Designing a minibinder against a Polynucleobacter fumarylacetoacetate hydrolase family protein

Target sequence: MKTVIGALLNFQGVWDRYAPIMNQEPHNKPPLYPVLYIKPVNTWRKSGEPIMLPAGIQEIEIGATLGIVIGKTAVQIEEAAAFSYIQGYLIANDVTIAHEKILRPPIKQKCRDSFCPMSEMIIASDIKNPNNFNISVYINDELKLQNSTKNLVRPIAKLLADITKFMTLNEGDVVLVGTPENLPLARAGDKVSIDISCEGKSIGHLVNFVKQELVS

Starting binder: MSDFRELKRQIAQRMAELGEEIGNPAAAAEYAELFARVLDRASDDPSNEAALEFFRQQANYYLEDV

The two are predicted to dock like this:
């Protein structure tokens, strides 16, 4: 059984933007553990399949992220052992309708059909040092964003260890490590490309075209 | 731990309401399953501070009226 689970606020640039708000009502403190959301099965798409803008929506955020495919059941794992639980890596696009209150339930903004394109998985053993993945986003072949998993608040091993303190991760689950700050916007007719690499080794390419859903 | 079962119910109800608003109640069901996985860990070890804090965090984020 597969579940696609995302971690909110896990890029330092995003955390820094929202840290002042988290000390105010209703939160009164930053979260101590990962704040999770889901990309449900209706959102899943392959590379080459369209991203559908809902009626009345003119643009979407391109939530380029790294997906961690879990290879065996993980319960309260140690950080030092975390990579041994990883089957592989993939590229995902956590497509999102922009919203100011990121701490609201993200169903309206993230759980739309086609809002989670994912690449094929690369096997974990193909990546020697999986601590620094470089992320590049192109819209119509123009580079719009570059970032790196070195900027994660919780690096991959820490993220998995912290999640498994409160939740079992099952074989085939996918953990999205987070989305960077300043995400590019895409509109109907755009070609969206996401490339991720680690120490010069590409883990693949994710390419999707944005189409406007017709008003019924 | 009884408080966490009530929080789970309240969060699931809120997710179901939001799913109905967008015509996709299946998304809310997947969220409810996520919270059930956390509750199972809390039920297996009632002293699990991480599971307790997870529910408090998610309740603060997801039950606030919008």
């Amino acid at each position: 059984m597969k579940t696609v689970i995302g971690a909110l606020l896990n890029f330092q640039g995003v955390w820094d933007r929202y840290a002042p708000i988290m000390n105010q009502e209703p939160h009164n403190k930053p979260p101590l553990y990962p704040v999770l959301y889901i990309k449900p099965v209706n959102t899943w798409r392959k590379s080459g399949e369209p991203i559908m803008l809902p009626a009345g929506i003119q643009e979407i955020e391109i939530g380029a992220t790294l997906g961690i495919v879990i290879g065996k059941t993980a319960v309260q794992i140690e950080e030092a052992a975390a990579f041994s639980y990883i089957q592989g890596y993939l590229i995902a696009n956590d497509v999102t309708i922009a919203h100011e209150k990121i701490l609201r339930p993200p169903i309206k903004q993230k759980c739309r059909d086609s809002f989670c394109p994912m690449s094929e998985m690369i096997i974990a053993s193909d990546i020697k040092n999986p601590n620094n993945f470089n992320i590049s986003v192109y819209i119509n072949d123009e580079l719009k964003l570059q970032n790196s998993t070195k900027n994660l608040v919780r690096p991959i091993a820490k993220l998995l260890a912290d999640i498994t303190k409160f939740m079992t991760l099952n074989e085939g689950d996918v953990v999205l490590v987070g989305t960077p700050e300043n995400l590019p916007l895409a509109r109907a007719g755009d070609k969206v490309s996401i490339d991720i690499s680690c120490e010069g080794k590409s883990i693949g390419h994710l390419v999707n075209f944005v189409k406007q859903e017709l008003v019924s | 731990m009884s408080d966490f079962r009530e929080l789970k119910r309240q969060i699931a109800q809120r997710m179901a309401e939001l799913g109905e608003e967008i015509g996709n109640p299946a998304a809310a069901a997947e969220y409810a399953e996520l919270f059930a996985r956390v509750l199972d860990r809390a039920s297996d070890d009632p002293s699990n501070e991480a599971a307790l804090e997870f529910f408090r965090q998610q309740a603060n984020y997801y039950l606030e009226d919008v």

Every structure and binding effect described here is predicted by computer, and none is measured.

What does L18I do in the first helix of the starting binder, our initial incumbent?

Prediction: The modelled interaction is essentially unchanged, so the incumbent stays. Leucine rests against target I107; isoleucine does too and also reaches K108, while binder A50 loses target F166. Either shape seems to suit this hydrophobic contact.

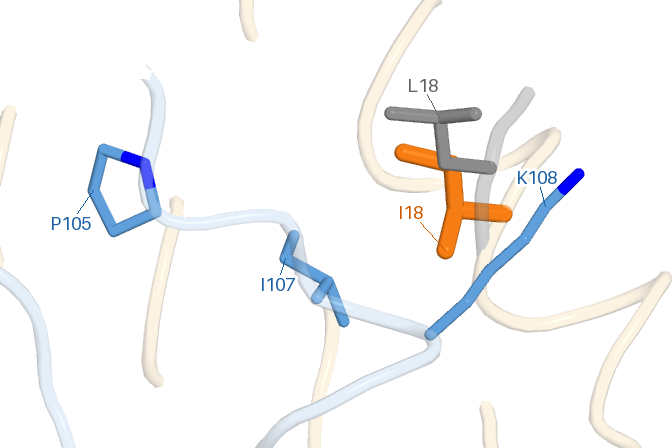
L18I near target P105, I107 and K108, with the old side chain gray, the new one orange and target residues blue. Here and below, any dashes link polar atoms that lie close in one sampled model; the discussion ignores those that don't recur across predictions.

How does the binder fare with R37F/E53Q, in its second and third helices?

Prediction: Predicted affinity falls sharply, and the pair is dropped. Binder R37 lies against target M167, hydrogen-bonds to the T168 backbone and forms a salt bridge with D173. Binder E53 pairs with target K29 and touches L32 and Y33. The variant has no reliable pose. Removing both charges is a plausible cause, but their shares cannot be separated.

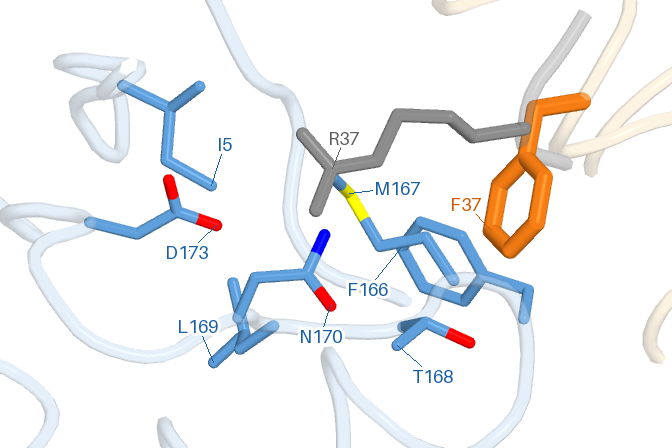
R37F with target M167, T168 and D173.

What about V38A/A51H, which shrinks one side chain and enlarges another?

Prediction: This step is computed to be unfavorable and is discarded. In the second helix, valine sits against target F166 and M167, which alanine only grazes. In the third, histidine improves on alanine's faint contact with F166 and bonds to the target K165 backbone, but neighboring A50 loses both residues. The gains apparently fail to repay the lost packing.

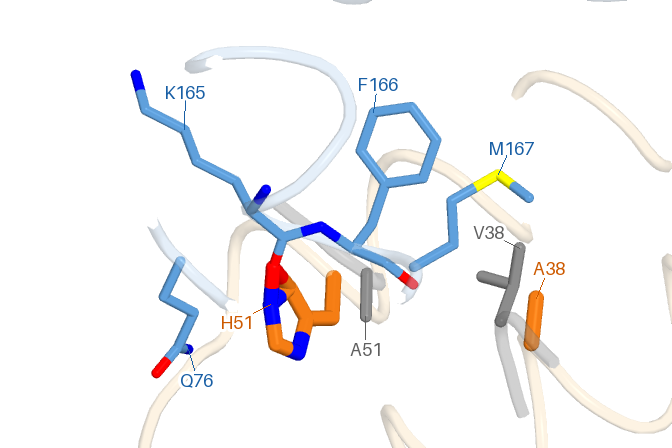
V38A/A51H beside target K165, F166 and M167.

Does removing a hydroxyl from the third helix with Y61F matter?

Prediction: Predicted affinity holds steady, and the incumbent remains. Tyrosine contacts target H27 and L103; phenylalanine keeps both and adds M22, V35 and P105, while minor contacts come and go elsewhere. The hydroxyl appears dispensable.

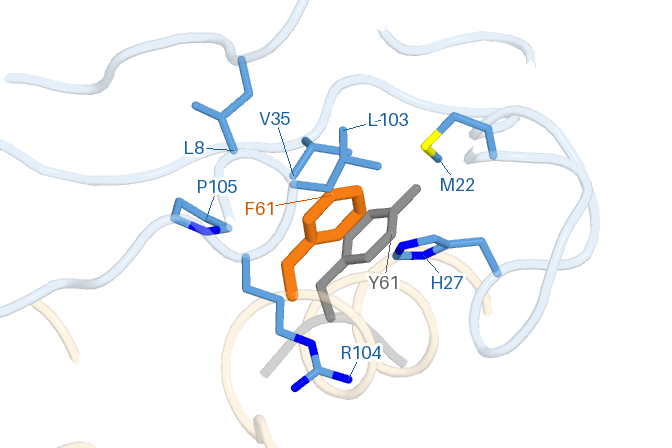
Y61F among target M22, H27, V35, L103 and P105.

What happens with L18M, a more flexible side chain in the first helix?

Prediction: The modelled interaction is about as strong as before, so leucine stays. Methionine preserves the contact with target I107 and extends to P105. As with isoleucine, an extra neighbor brings no clear benefit.

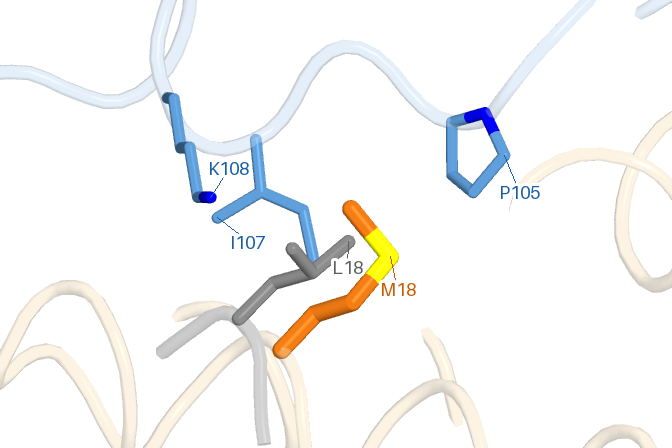
L18M near target P105, I107 and K108.

And if A50S adds a hydroxyl early in the third helix?

Prediction: The change is computed to be neutral and is not kept. Alanine touches target Y33, K165 and F166, whereas serine retains only Y33. Binder E53 also loses its salt bridge to target K29, suggesting that this bridge is not essential.

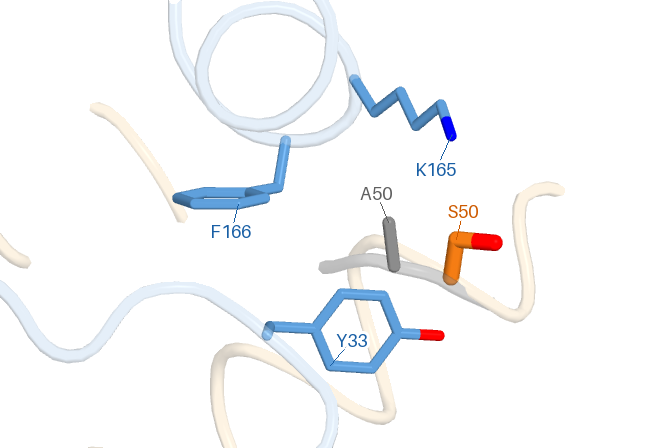
A50S beside target Y33, K165 and F166.

Where does Y31F/R41L, both in the second helix, take us?

Prediction: The modelled interaction gets much weaker, and the incumbent stands. Binder Y31 nestles against target Y37, I38 and I107 and hydrogen-bonds to the I38 backbone, a bond phenylalanine's side chain cannot make. Binder R41 lies along target F166 and M167. No dependable pose emerges, and either change, or both, could be responsible.

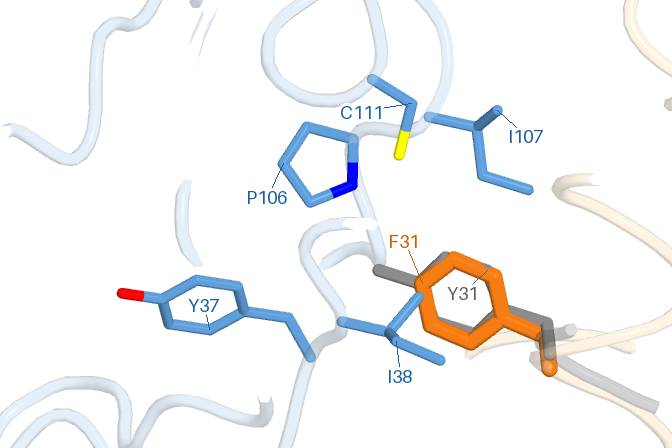
Y31F with target Y37, I38 and I107.

What comes of placing a large ring in the first helix with M15W?

Prediction: Predicted affinity hardly moves, so methionine is retained. Both side chains lean on target I107. The added bulk seems to be tolerated, but it finds no new partner.

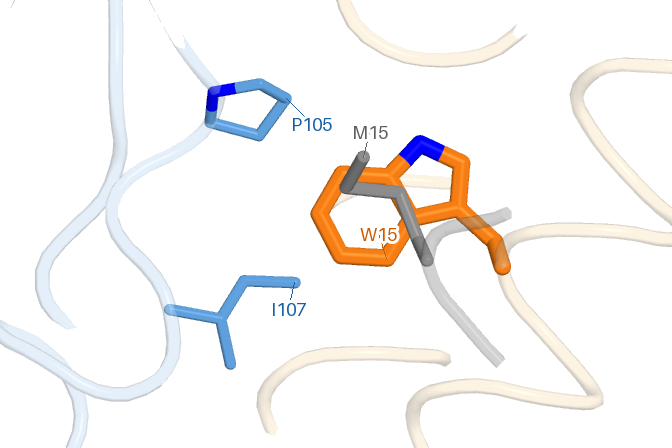
M15W near target P105 and I107.

What should we expect from G19A/V66Q, in the first helix and at the C-terminus?

Prediction: Predicted affinity rises, and this variant becomes the incumbent. Neither original residue has a steady target contact, nor does A19, while Q66 only brushes target K101, P105 and I107. Elsewhere, binder E33 and R41 reach target M1 and V75 respectively, and binder Q58 bonds to the target P34 backbone. Alanine may steady the helix and glutamine may suit an exposed end, but neither is tested alone.

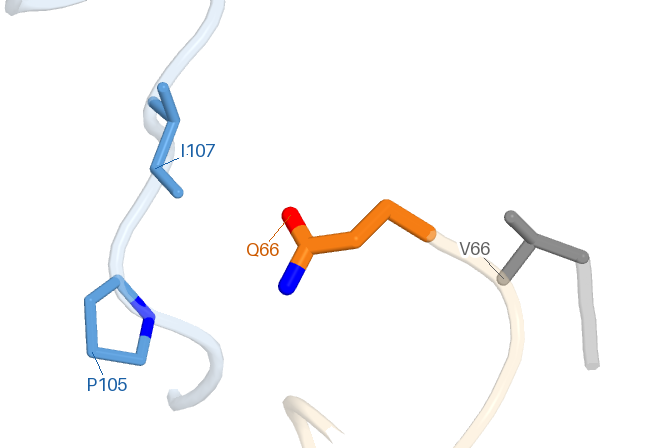
V66Q near target P105 and I107, with the old binder laid onto the new pose.

How does this incumbent respond to R37Y/Y61I?

Prediction: The pair is computed to be strongly unfavorable and is set aside, with no trustworthy pose found. Binder R37, now also bonded to target T3, gives up the charge that pairs with D173. Position 61 loses the ring that meets target H27 and L103. Two large setbacks now involve replacing R37, which points toward that arginine, although each includes another change.

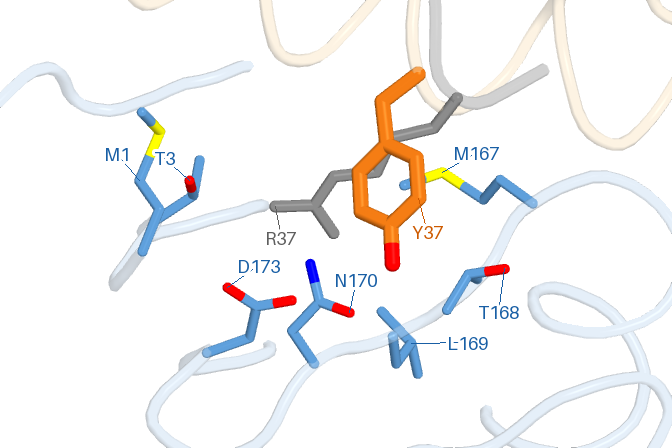
R37Y near target T3, M167, T168 and D173, with the variant laid onto the earlier design's pose.

What does the shorter side chain of L18V do?

Prediction: The modelled interaction gets weaker, so leucine stays. Valine touches target I107 and K108, just as isoleucine does, so these contacts do not explain the difference. Its smaller volume may support the helices less well, and the binder Q58 bond to target P34 disappears.

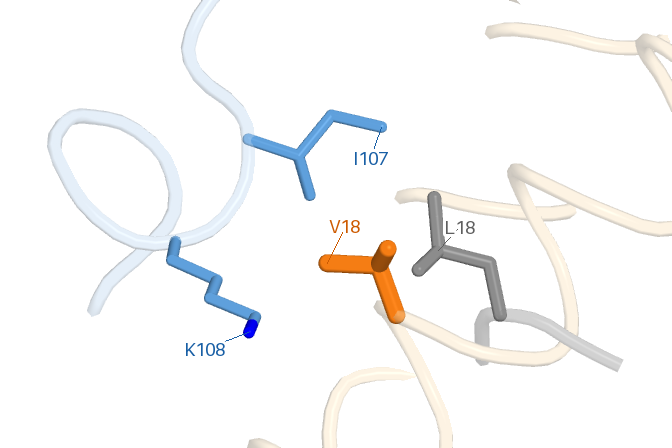
L18V beside target I107 and K108.

What follows from Y62L/Q66E, near the binder's C-terminus?

Prediction: Predicted affinity falls, and neither change is kept. Leucine touches target P105 as tyrosine does, but glutamate loses glutamine's faint contacts. The recently gained contacts with target M1 and V75 also vanish. The cost cannot be assigned to either change alone.

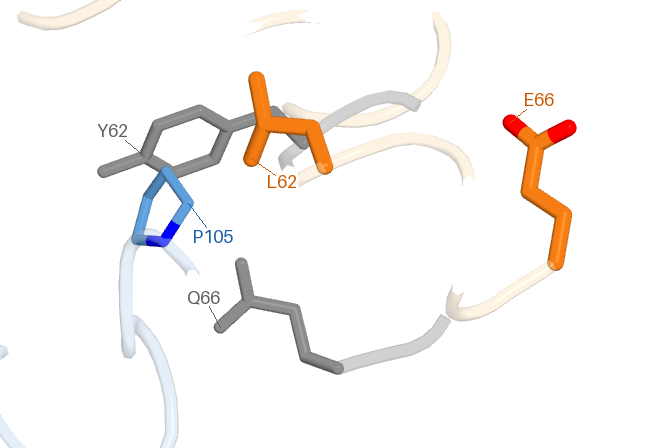
Y62L/Q66E near target P105, with the old binder laid onto the new pose.

How about A26N/Y62T, in the second and third helices?

Prediction: Computed affinity stays level, and the incumbent continues. Asparagine settles against target V41, which alanine only skims. Threonine trades tyrosine's packing on target P105 for glancing contacts there and nearby. A gain may offset a loss, or position 62 may simply not need a ring.

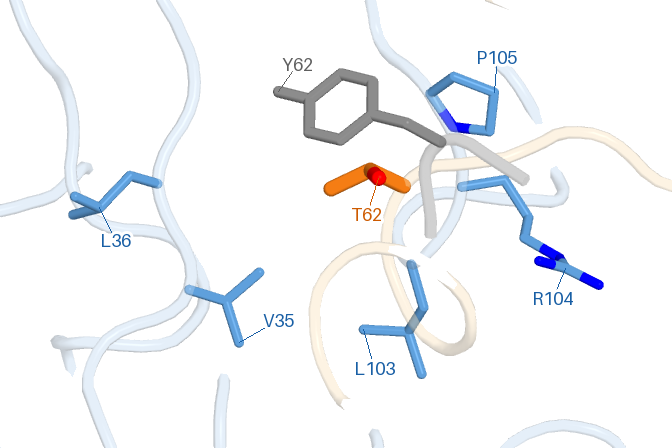
Y62T near target V35, L36, L103, R104 and P105, with the old binder laid onto the new pose.

What does Y31H do by itself?

Prediction: Histidine is computed to be unfavorable, so tyrosine remains. The smaller ring still meets target I38 and I107 and adds P40, but loses Y37 and the bond to the I38 backbone. Binder N24 and A27 also let go of target C111. Tyrosine's reach and hydroxyl probably matter, which would also fit the result for Y31F/R41L.

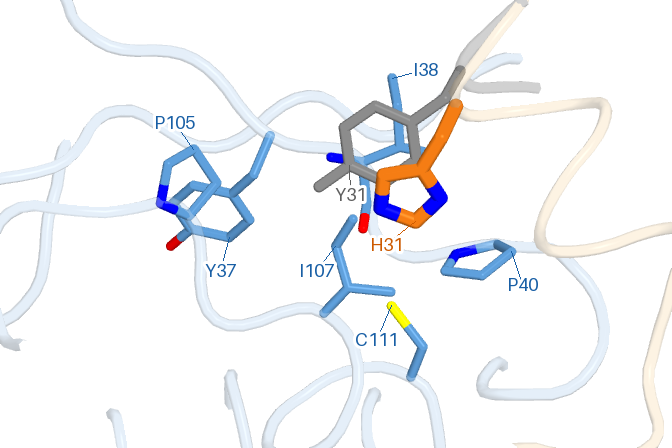
Y31H among target Y37, I38, P40, I107 and C111.

What is the effect of Q57E, a new negative charge in the third helix?

Prediction: Predicted affinity rises greatly, and this variant takes over as the incumbent. Glutamine touches target P31 and bonds to the L32 backbone; glutamate gives up both and lies against K29. No salt bridge is seen between them, but attraction to that lysine is a reasonable inference, especially with binder R56 placing positive charge nearby in the starting design.

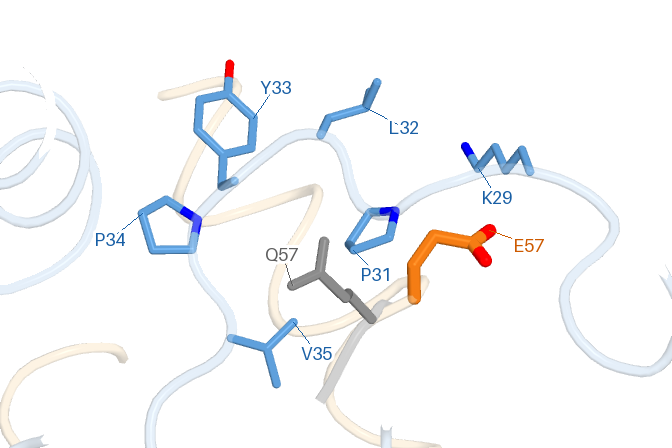
Q57E near target K29, P31 and L32.

The best design overall carries G19A/Q57E/V66Q. Its predicted affinity is far above that of the starting binder, and its interface is modelled with confidence.

Final binder: MSDFRELKRQIAQRMAELAEEIGNPAAAAEYAELFARVLDRASDDPSNEAALEFFREQANYYLEDQ

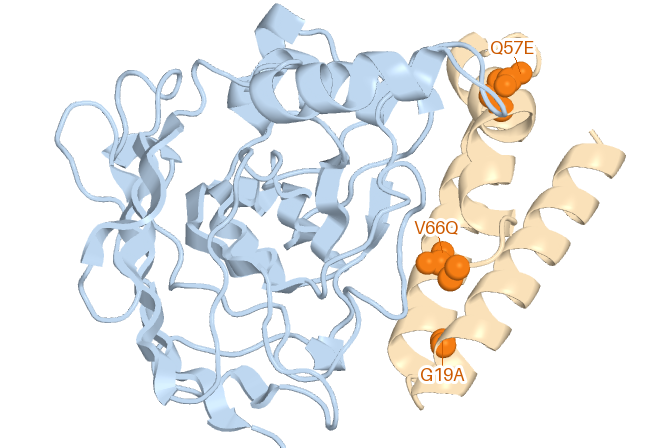
The final complex, with the target pale blue, the binder pale orange and side chains that differ from the start as orange spheres.

So what does this target want? In the binder's second helix, the predictions favor tyrosine at 31, reaching the target I38 backbone, and arginine at 37, facing target D173. Binder L34, V38 and R41 cover the hydrophobic patch around target F166 and M167, joined by A50 and F54 from the third helix. Negative charge is favored near target K29, most clearly glutamate at binder position 57.

Around target I107, the predictions accept hydrophobic side chains of several shapes: methionine or tryptophan at binder position 15, and leucine, isoleucine or methionine at 18. Either tyrosine or phenylalanine serves at 61, and A19 and Q66 are favored as a pair.

The predictions argue against valine at 18 and histidine at 31. With less certainty, because these changes come in pairs, they also discourage an aromatic ring at 37, Y31F/R41L, V38A/A51H and Y62L/Q66E. Merely touching more target residues is no assurance of higher predicted affinity.